Biochemist: The site on this Thalassotalea protein, an antitoxin Xre/MbcA/ParS-like toxin-binding domain-containing protein, features a phenylalanine one residue from the end of the sequence. The binder is an antibody Fv, numbered sequentially along each chain.

Target: MKNDDLATILARHPKIHSSLLEVFKKEDVALRWLKSPRIQLGNKAPIDVLADDESAVEDLLYRIKTGDFS

Starting Fv: VH: QVHLEESGGGLVKPGGSLRLSCVASGFTFSDYDMSWIRQAPGKGLEWLSYIDSDGEPSSNADSMKGRFTISRDNARSSLYLQVHSLRVEDTAVYYCARVMDILIPGYITIVHWGQGTLVTVSS VL: QSALTQPPSASGTPGQRVTISCSGSSSNIDSDGGHWYQQLPGTAPKLLIYSEILRASGVPDRFSGSRSGTSASLAISGLRSEDEADYYCAATDSSGKTLVFGTGTKVTVL

Predicted structure:
Amino acid sequence: MKNDDLATILARHPKIHSSLLEVFKKEDVALRWLKSPRIQLGNKAPIDVLADDESAVEDLLYRIKTGDFS
Amino acid sequence: QVHLEESGGGLVKPGGSLRLSCVASGFTFSDYDMSWIRQAPGKGLEWLSYIDSDGEPSSNADSMKGRFTISRDNARSSLYLQVHSLRVEDTAVYYCARVMDILIPGYITIVHWGQGTLVTVSS
Amino acid sequence: QSALTQPPSASGTPGQRVTISCSGSSSNIDSDGGHWYQQLPGTAPKLLIYSEILRASGVPDRFSGSRSGTSASLAISGLRSEDEADYYCAATDSSGKTLVFGTGTKVTVL
């Protein structure tokens, strides 16, 4: 029942860490986003993609930041 | 290009029923949560209901409970709102709405709106 | 009934800055942040701002959003005649997983 915080999960991903807090504001909301499967990531959660394809997560956050919902 | 087209509005008497429809195009309908919102003439926006991509509806607004049923047919790319026991205060433009999919589940942000269909309840 | 509170109107002359307040609660604005819709006369609403500060695609940067606690604010800098519209804030209400709209603000360009 140990819950890792954003800093631990994103220790090797500082740009993603700052982008998540910019977008979601709150750590618990950002954590839920990281753990939720996304159709844009082949139904994998962003947290499960970070090690293999950090740029896919960065691209998804960029779409959110620029309002690209097409 | 995303398009939402509502239909099924019209003039009904109090106590009547209507089935509102919304046909979606320009996106994979079955991937997206959907919502209905209404606006009485000269008034503000009122959220009515939400349905997830799997067809599980949310709670309705309290004033609508038991009279409004949201449903979807993913094979037909269609959203529905069945409205029973209509009252004069239900007179409004009814909007079909696509919910933003890129945020977390349960955050309801409307990214696209249809043109609306007018329901007029009058005797 | 639990609508977010907005002033009914706001006005400015071309080039001025107009702000619109939106008062909510800990279970909506403070929890999820606010988002904003523009409704031009005779049209459906469109998304302007989501996640407190992020602009939807195509929205000019003279539109900006902010939040402080349970209140959200929309600012329109460099006011133009085409900004004359109704503006609604909104947020998800975590108590019932519902969407709550503000009461609406009519912006008039003098």

Structural biologist: That phenylalanine is target F69, contacted by heavy-chain M100, I102 and V111 and light-chain Y50. CDR-H3 also reaches target F24, V29 and W33, while CDR-L2 meets target V23, I64 and G67. All structures and binding effects here are computed and would need experimental confirmation.

Biochemist: Rate heavy-chain D101L+Y107I with light-chain D30Q+S31Q: helps, hurts or neutral?

Structural biologist: It is predicted to hurt, so the start remains the running best. Heavy-chain D101 and Y107 hydrogen-bond to target Q40 and R32, which aliphatic side chains cannot do. Light-chain D30 and S31 sit by target K26. The variant has no reliable modelled placement, so blame is hard to assign.

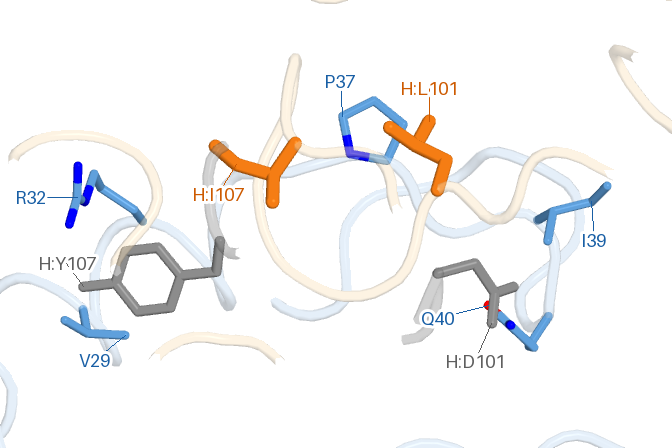
Heavy-chain D101L+Y107I near target R32 and Q40, with old side chains gray, new ones orange and target residues blue. The close-ups each come from a single predicted structure, whose polar contacts are dashed; some don't hold up in repeat predictions, and the text doesn't count them.

Biochemist: Does heavy-chain L103F push affinity up or down?

Structural biologist: Neither direction, the prediction suggests, so it is not kept. This CDR-H3 leucine lies against target F24 and I64, its backbone bonding to R38. Phenylalanine retains only the F24 contact, and neighbouring contacts with target R32 disappear. Those losses don't explain the unchanged outcome.

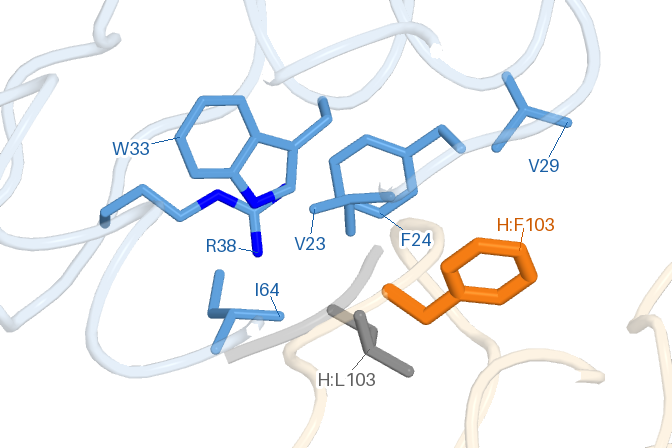
Heavy-chain L103F among target F24, R38 and I64.

Biochemist: What does heavy-chain M100L do to affinity?

Structural biologist: Predicted affinity holds steady, and methionine stays. Both side chains rest on target F69, so either hydrophobe seems adequate, although heavy-chain D101 loses its bond to target Q40.

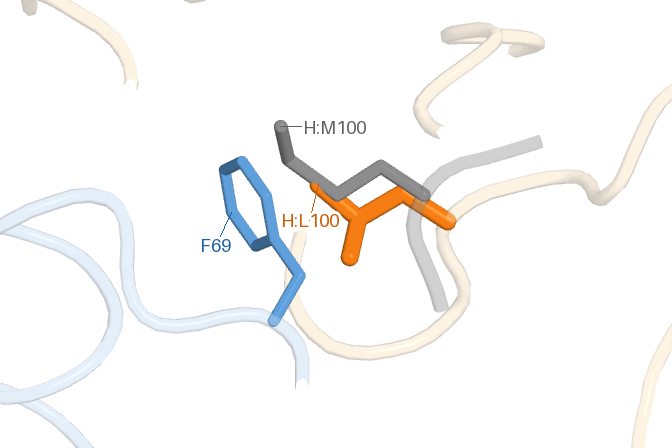
Heavy-chain M100L beside target F69.

Biochemist: How would you rate light-chain S57N?

Structural biologist: Neutral in the model, and not adopted. This CDR-L2 position bonds to target G67 backbone to backbone, which asparagine does equally well. Heavy-chain bonds to target R32 and R38 drop out at no apparent cost.

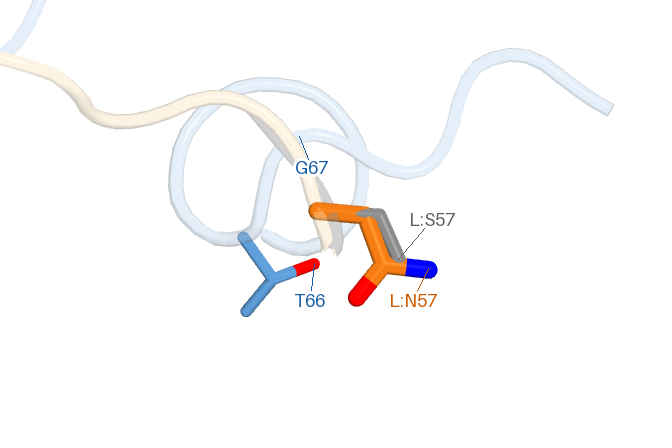
Light-chain S57N beside target T66 and G67.

Biochemist: Up or down for light-chain D30E+S51K+L54G+S57P?

Structural biologist: Down, by prediction, so we stay with the start. The original residues contact target K26, V23, I64 and G67, respectively. Glycine removes a hydrophobic side chain and proline lacks a backbone NH to donate. Either could matter, but the complex is too uncertain to tell.

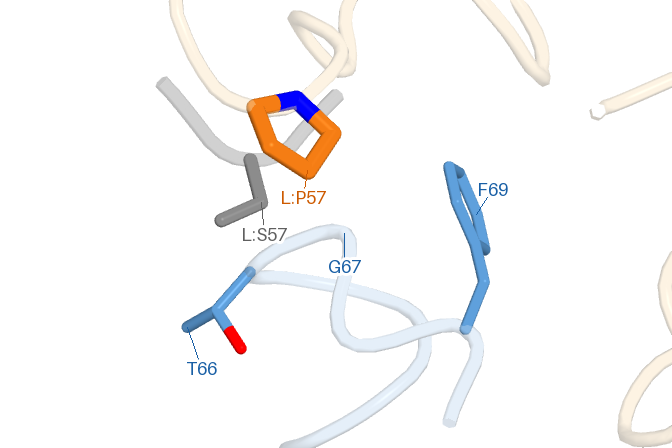
Light-chain S57P near target T66, G67 and F69.

Biochemist: What happens to affinity with heavy-chain D31Y+M100L+I104P and light-chain A56P?

Structural biologist: Predicted affinity rises, making this the running best. Heavy-chain P104 nestles against target F24, V29 and W33, where isoleucine touched V29 and R32. Light-chain P56 reaches target F69, whereas alanine only grazed G67. Heavy-chain Y31 and L100 keep their positions' contacts with target I39 and F69, though heavy-chain I102 loses target R38 and L60. The prolines may stiffen their loops while covering aromatic surface, but no single substitution can take the credit.

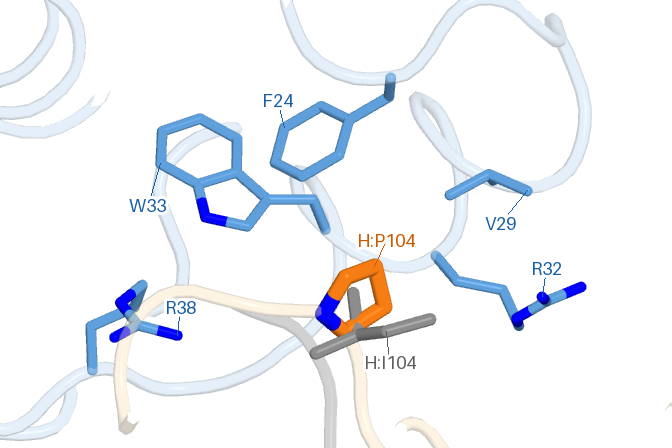
Heavy-chain I104P among target F24, V29, R32 and W33.

Biochemist: Does light-chain S57H help or hurt?

Structural biologist: It comes out neutral in the prediction, so serine stays. The backbone bond to target G67 persists, as with asparagine, suggesting the side chain contributes little.

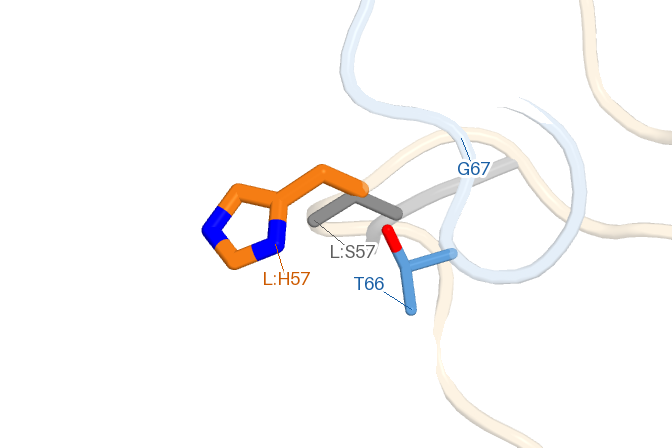
Light-chain S57H beside target T66 and G67.

Biochemist: Which way does light-chain D32S move affinity?

Structural biologist: Neither way in the model, and it is dropped. Neither residue has a stable target contact from this CDR-L1 position. Light-chain S51 loses its bond to target V23 without evident penalty.

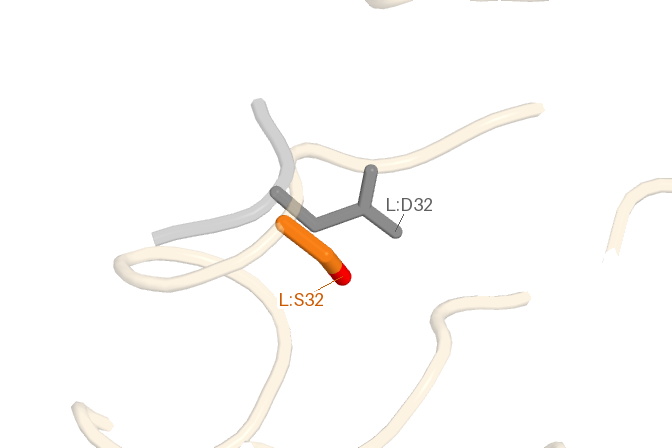
Light-chain D32S, with no target residue close enough to draw.

Biochemist: What does heavy-chain L100W do?

Structural biologist: Nothing meaningful to predicted affinity, so leucine stays. Tryptophan extends beyond target F69 to R63 and I64, and heavy-chain Y32 and H112 gain contacts with the target's tail. However, heavy-chain I102 loses target F69, so the bulk may simply trade one contact for others.

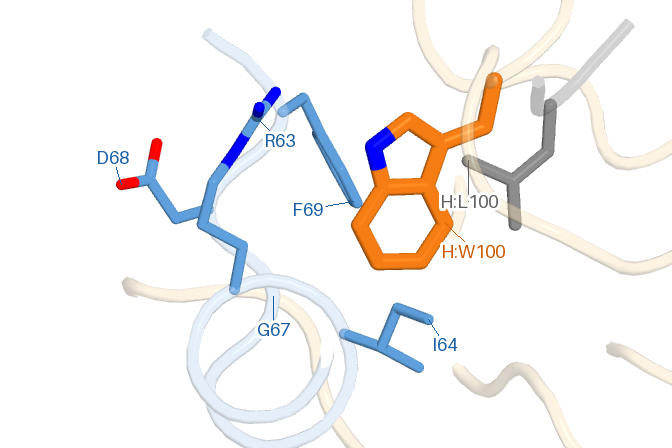
Heavy-chain L100W beside target R63, I64 and F69.

Biochemist: Rate heavy-chain L100V+I102V with light-chain D30S+S57G.

Structural biologist: The prediction says it hurts, and it is set aside. The valines shorten two side chains touching target F69, serine removes the charge pairing light-chain D30 with target K26, and glycine may loosen the backbone facing target G67. With no dependable model of the complex, these are only possible causes.

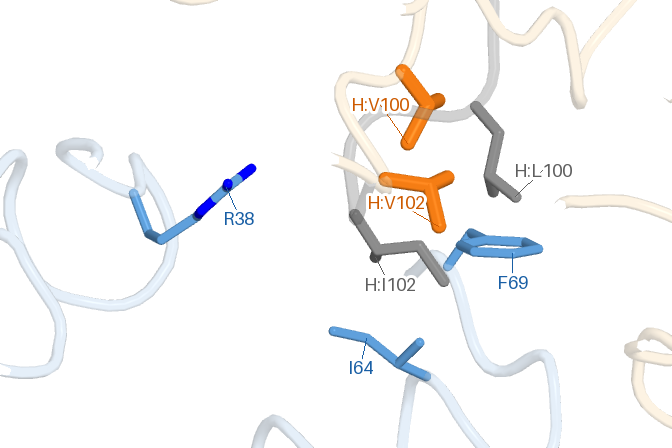
Heavy-chain L100V+I102V near target R38, I64 and F69.

Biochemist: I'd welcome your opinion on heavy-chain Y107W: up or down?

Structural biologist: Up, as modelled, and it joins the running best. This CDR-H3 tyrosine touches target V29 and hydrogen-bonds to R32. Tryptophan gives up that bond but covers both V29 and F24. I infer that a broader ring on this hydrophobic patch is worth more than the polar contact.

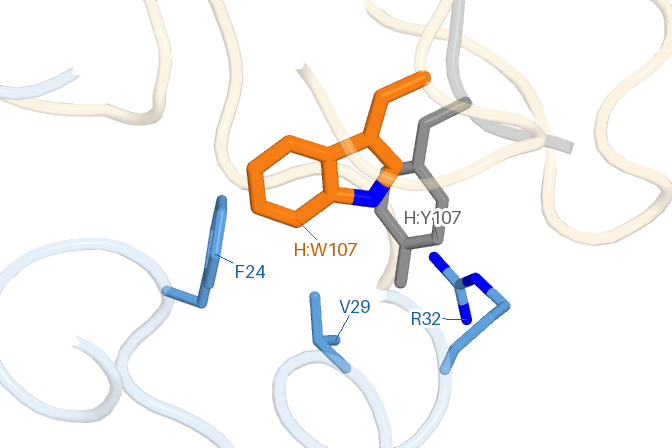
Heavy-chain Y107W near target F24, V29 and R32.

Biochemist: How does affinity respond to heavy-chain Y31I+L100I+L103Y with light-chain P56Y?

Structural biologist: Predicted affinity falls sharply, so none is kept. Heavy-chain L100 and light-chain P56 both touch target F69, heavy-chain Y31 meets target I39, and heavy-chain L103 bonds through its backbone to target R38. Altered branching and bulky tyrosines might disrupt that fit, but no convincing arrangement emerges to show how.

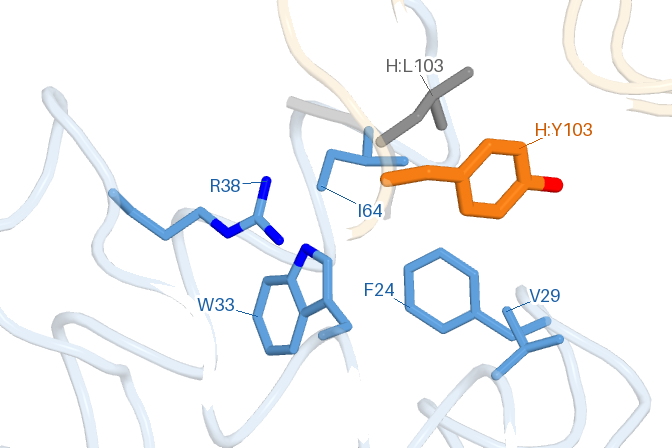
Heavy-chain L103Y among target F24, W33, R38 and I64.

Biochemist: Helps, hurts or neutral for light-chain L54F?

Structural biologist: It helps in the model and becomes part of the running best. Leucine touches target I64, whereas phenylalanine spans V23 and K65. The ring probably suits the valine and the lysine's hydrocarbon stretch, even though heavy-chain I102 loses contact with target R63.

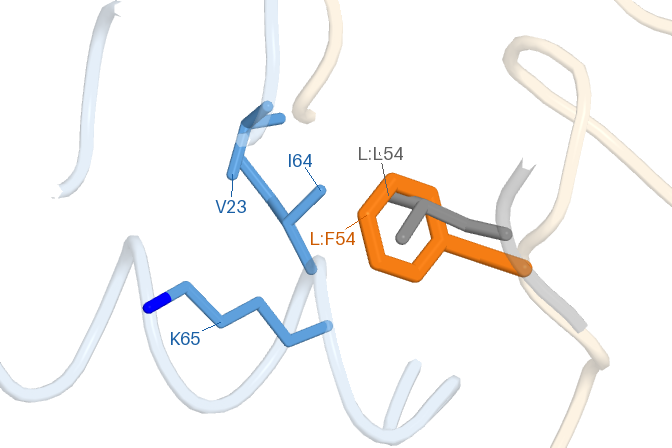
Light-chain L54F among target V23, I64 and K65.

Biochemist: Does light-chain D30Y send affinity up or down?

Structural biologist: Down, according to the prediction, so aspartate stays. It makes both a salt bridge and a backbone hydrogen bond with target K26, while tyrosine merely leans on that lysine. Losing those polar interactions is the likely cost.

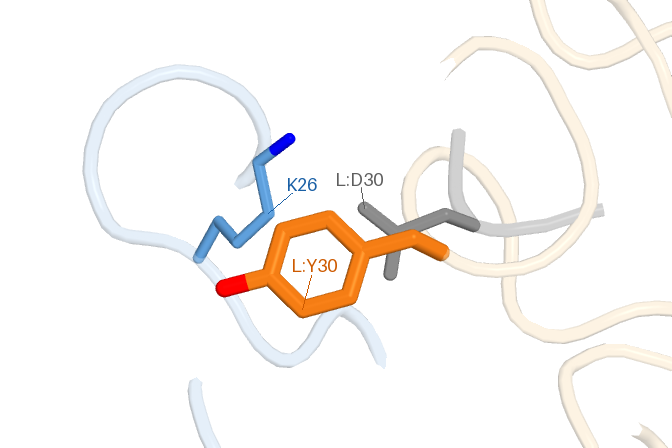
Light-chain D30Y beside target K26.

Biochemist: What do heavy-chain D101N+W107Y and light-chain E52D+F54L do to affinity?

Structural biologist: They lower predicted affinity and are not kept. Heavy-chain N101 preserves the bonds to target R38 and Q40, and light-chain position 52 still only brushes target K25. The reversions at heavy-chain 107 and light-chain 54 surrender target F24 and V23, respectively. That plausibly outweighs the gains, including a salt bridge from light-chain D32 to target R32.

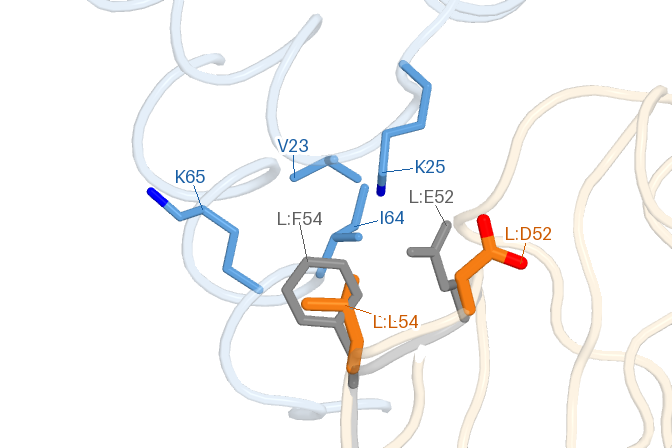
Light-chain E52D+F54L near target V23, K25, I64 and K65.

Biochemist: Which design is best overall?

Structural biologist: The one carrying heavy-chain D31Y+M100L+I104P+Y107W and light-chain L54F+A56P. It is predicted to bind far better than the start, with moderate confidence in its interface.

Final Fv: VH: QVHLEESGGGLVKPGGSLRLSCVASGFTFSYYDMSWIRQAPGKGLEWLSYIDSDGEPSSNADSMKGRFTISRDNARSSLYLQVHSLRVEDTAVYYCARVLDILPPGWITIVHWGQGTLVTVSS VL: QSALTQPPSASGTPGQRVTISCSGSSSNIDSDGGHWYQQLPGTAPKLLIYSEIFRPSGVPDRFSGSRSGTSASLAISGLRSEDEADYYCAATDSSGKTLVFGTGTKVTVL

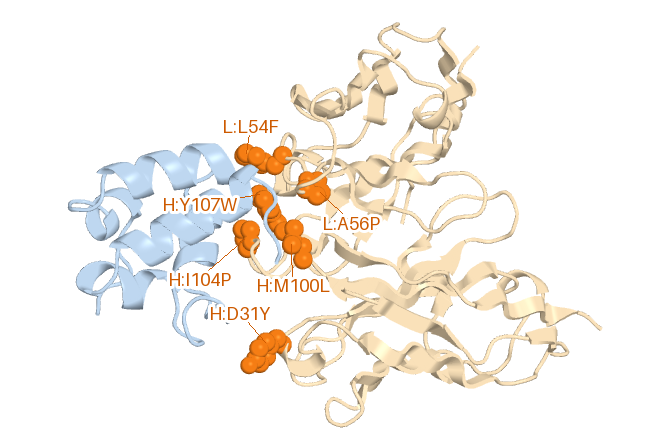
The whole final complex, with the target pale blue, the binder pale orange and side chains that differ from the start as orange spheres.

Biochemist: So what does this target want from a binder?

Structural biologist: The predictions favor hydrophobic coverage of two patches. Target F24, V29 and W33 take heavy-chain P104 and the broad ring of W107. Target I64 and F69 take heavy-chain I102 and light-chain Y50, with heavy-chain L100 and V111 and light-chain P56 also surrounding F69. Alongside, they favor an aromatic at light-chain 54 for target V23 and K65, and aspartate at light-chain 30 for target K26.

Backbone bonds from heavy-chain 101 to 103 hold target W33 and R38, while light-chain 57 holds target G67 with serine, asparagine or histidine alike. Extra bulk at heavy-chain 100 or 103 brings no predicted gain. Avoid trading the light-chain D30 salt bridge for a ring or shrinking the two favored aromatics. Be wary, too, of reshaping several side chains around target F69 together, though that evidence comes only from combined substitutions.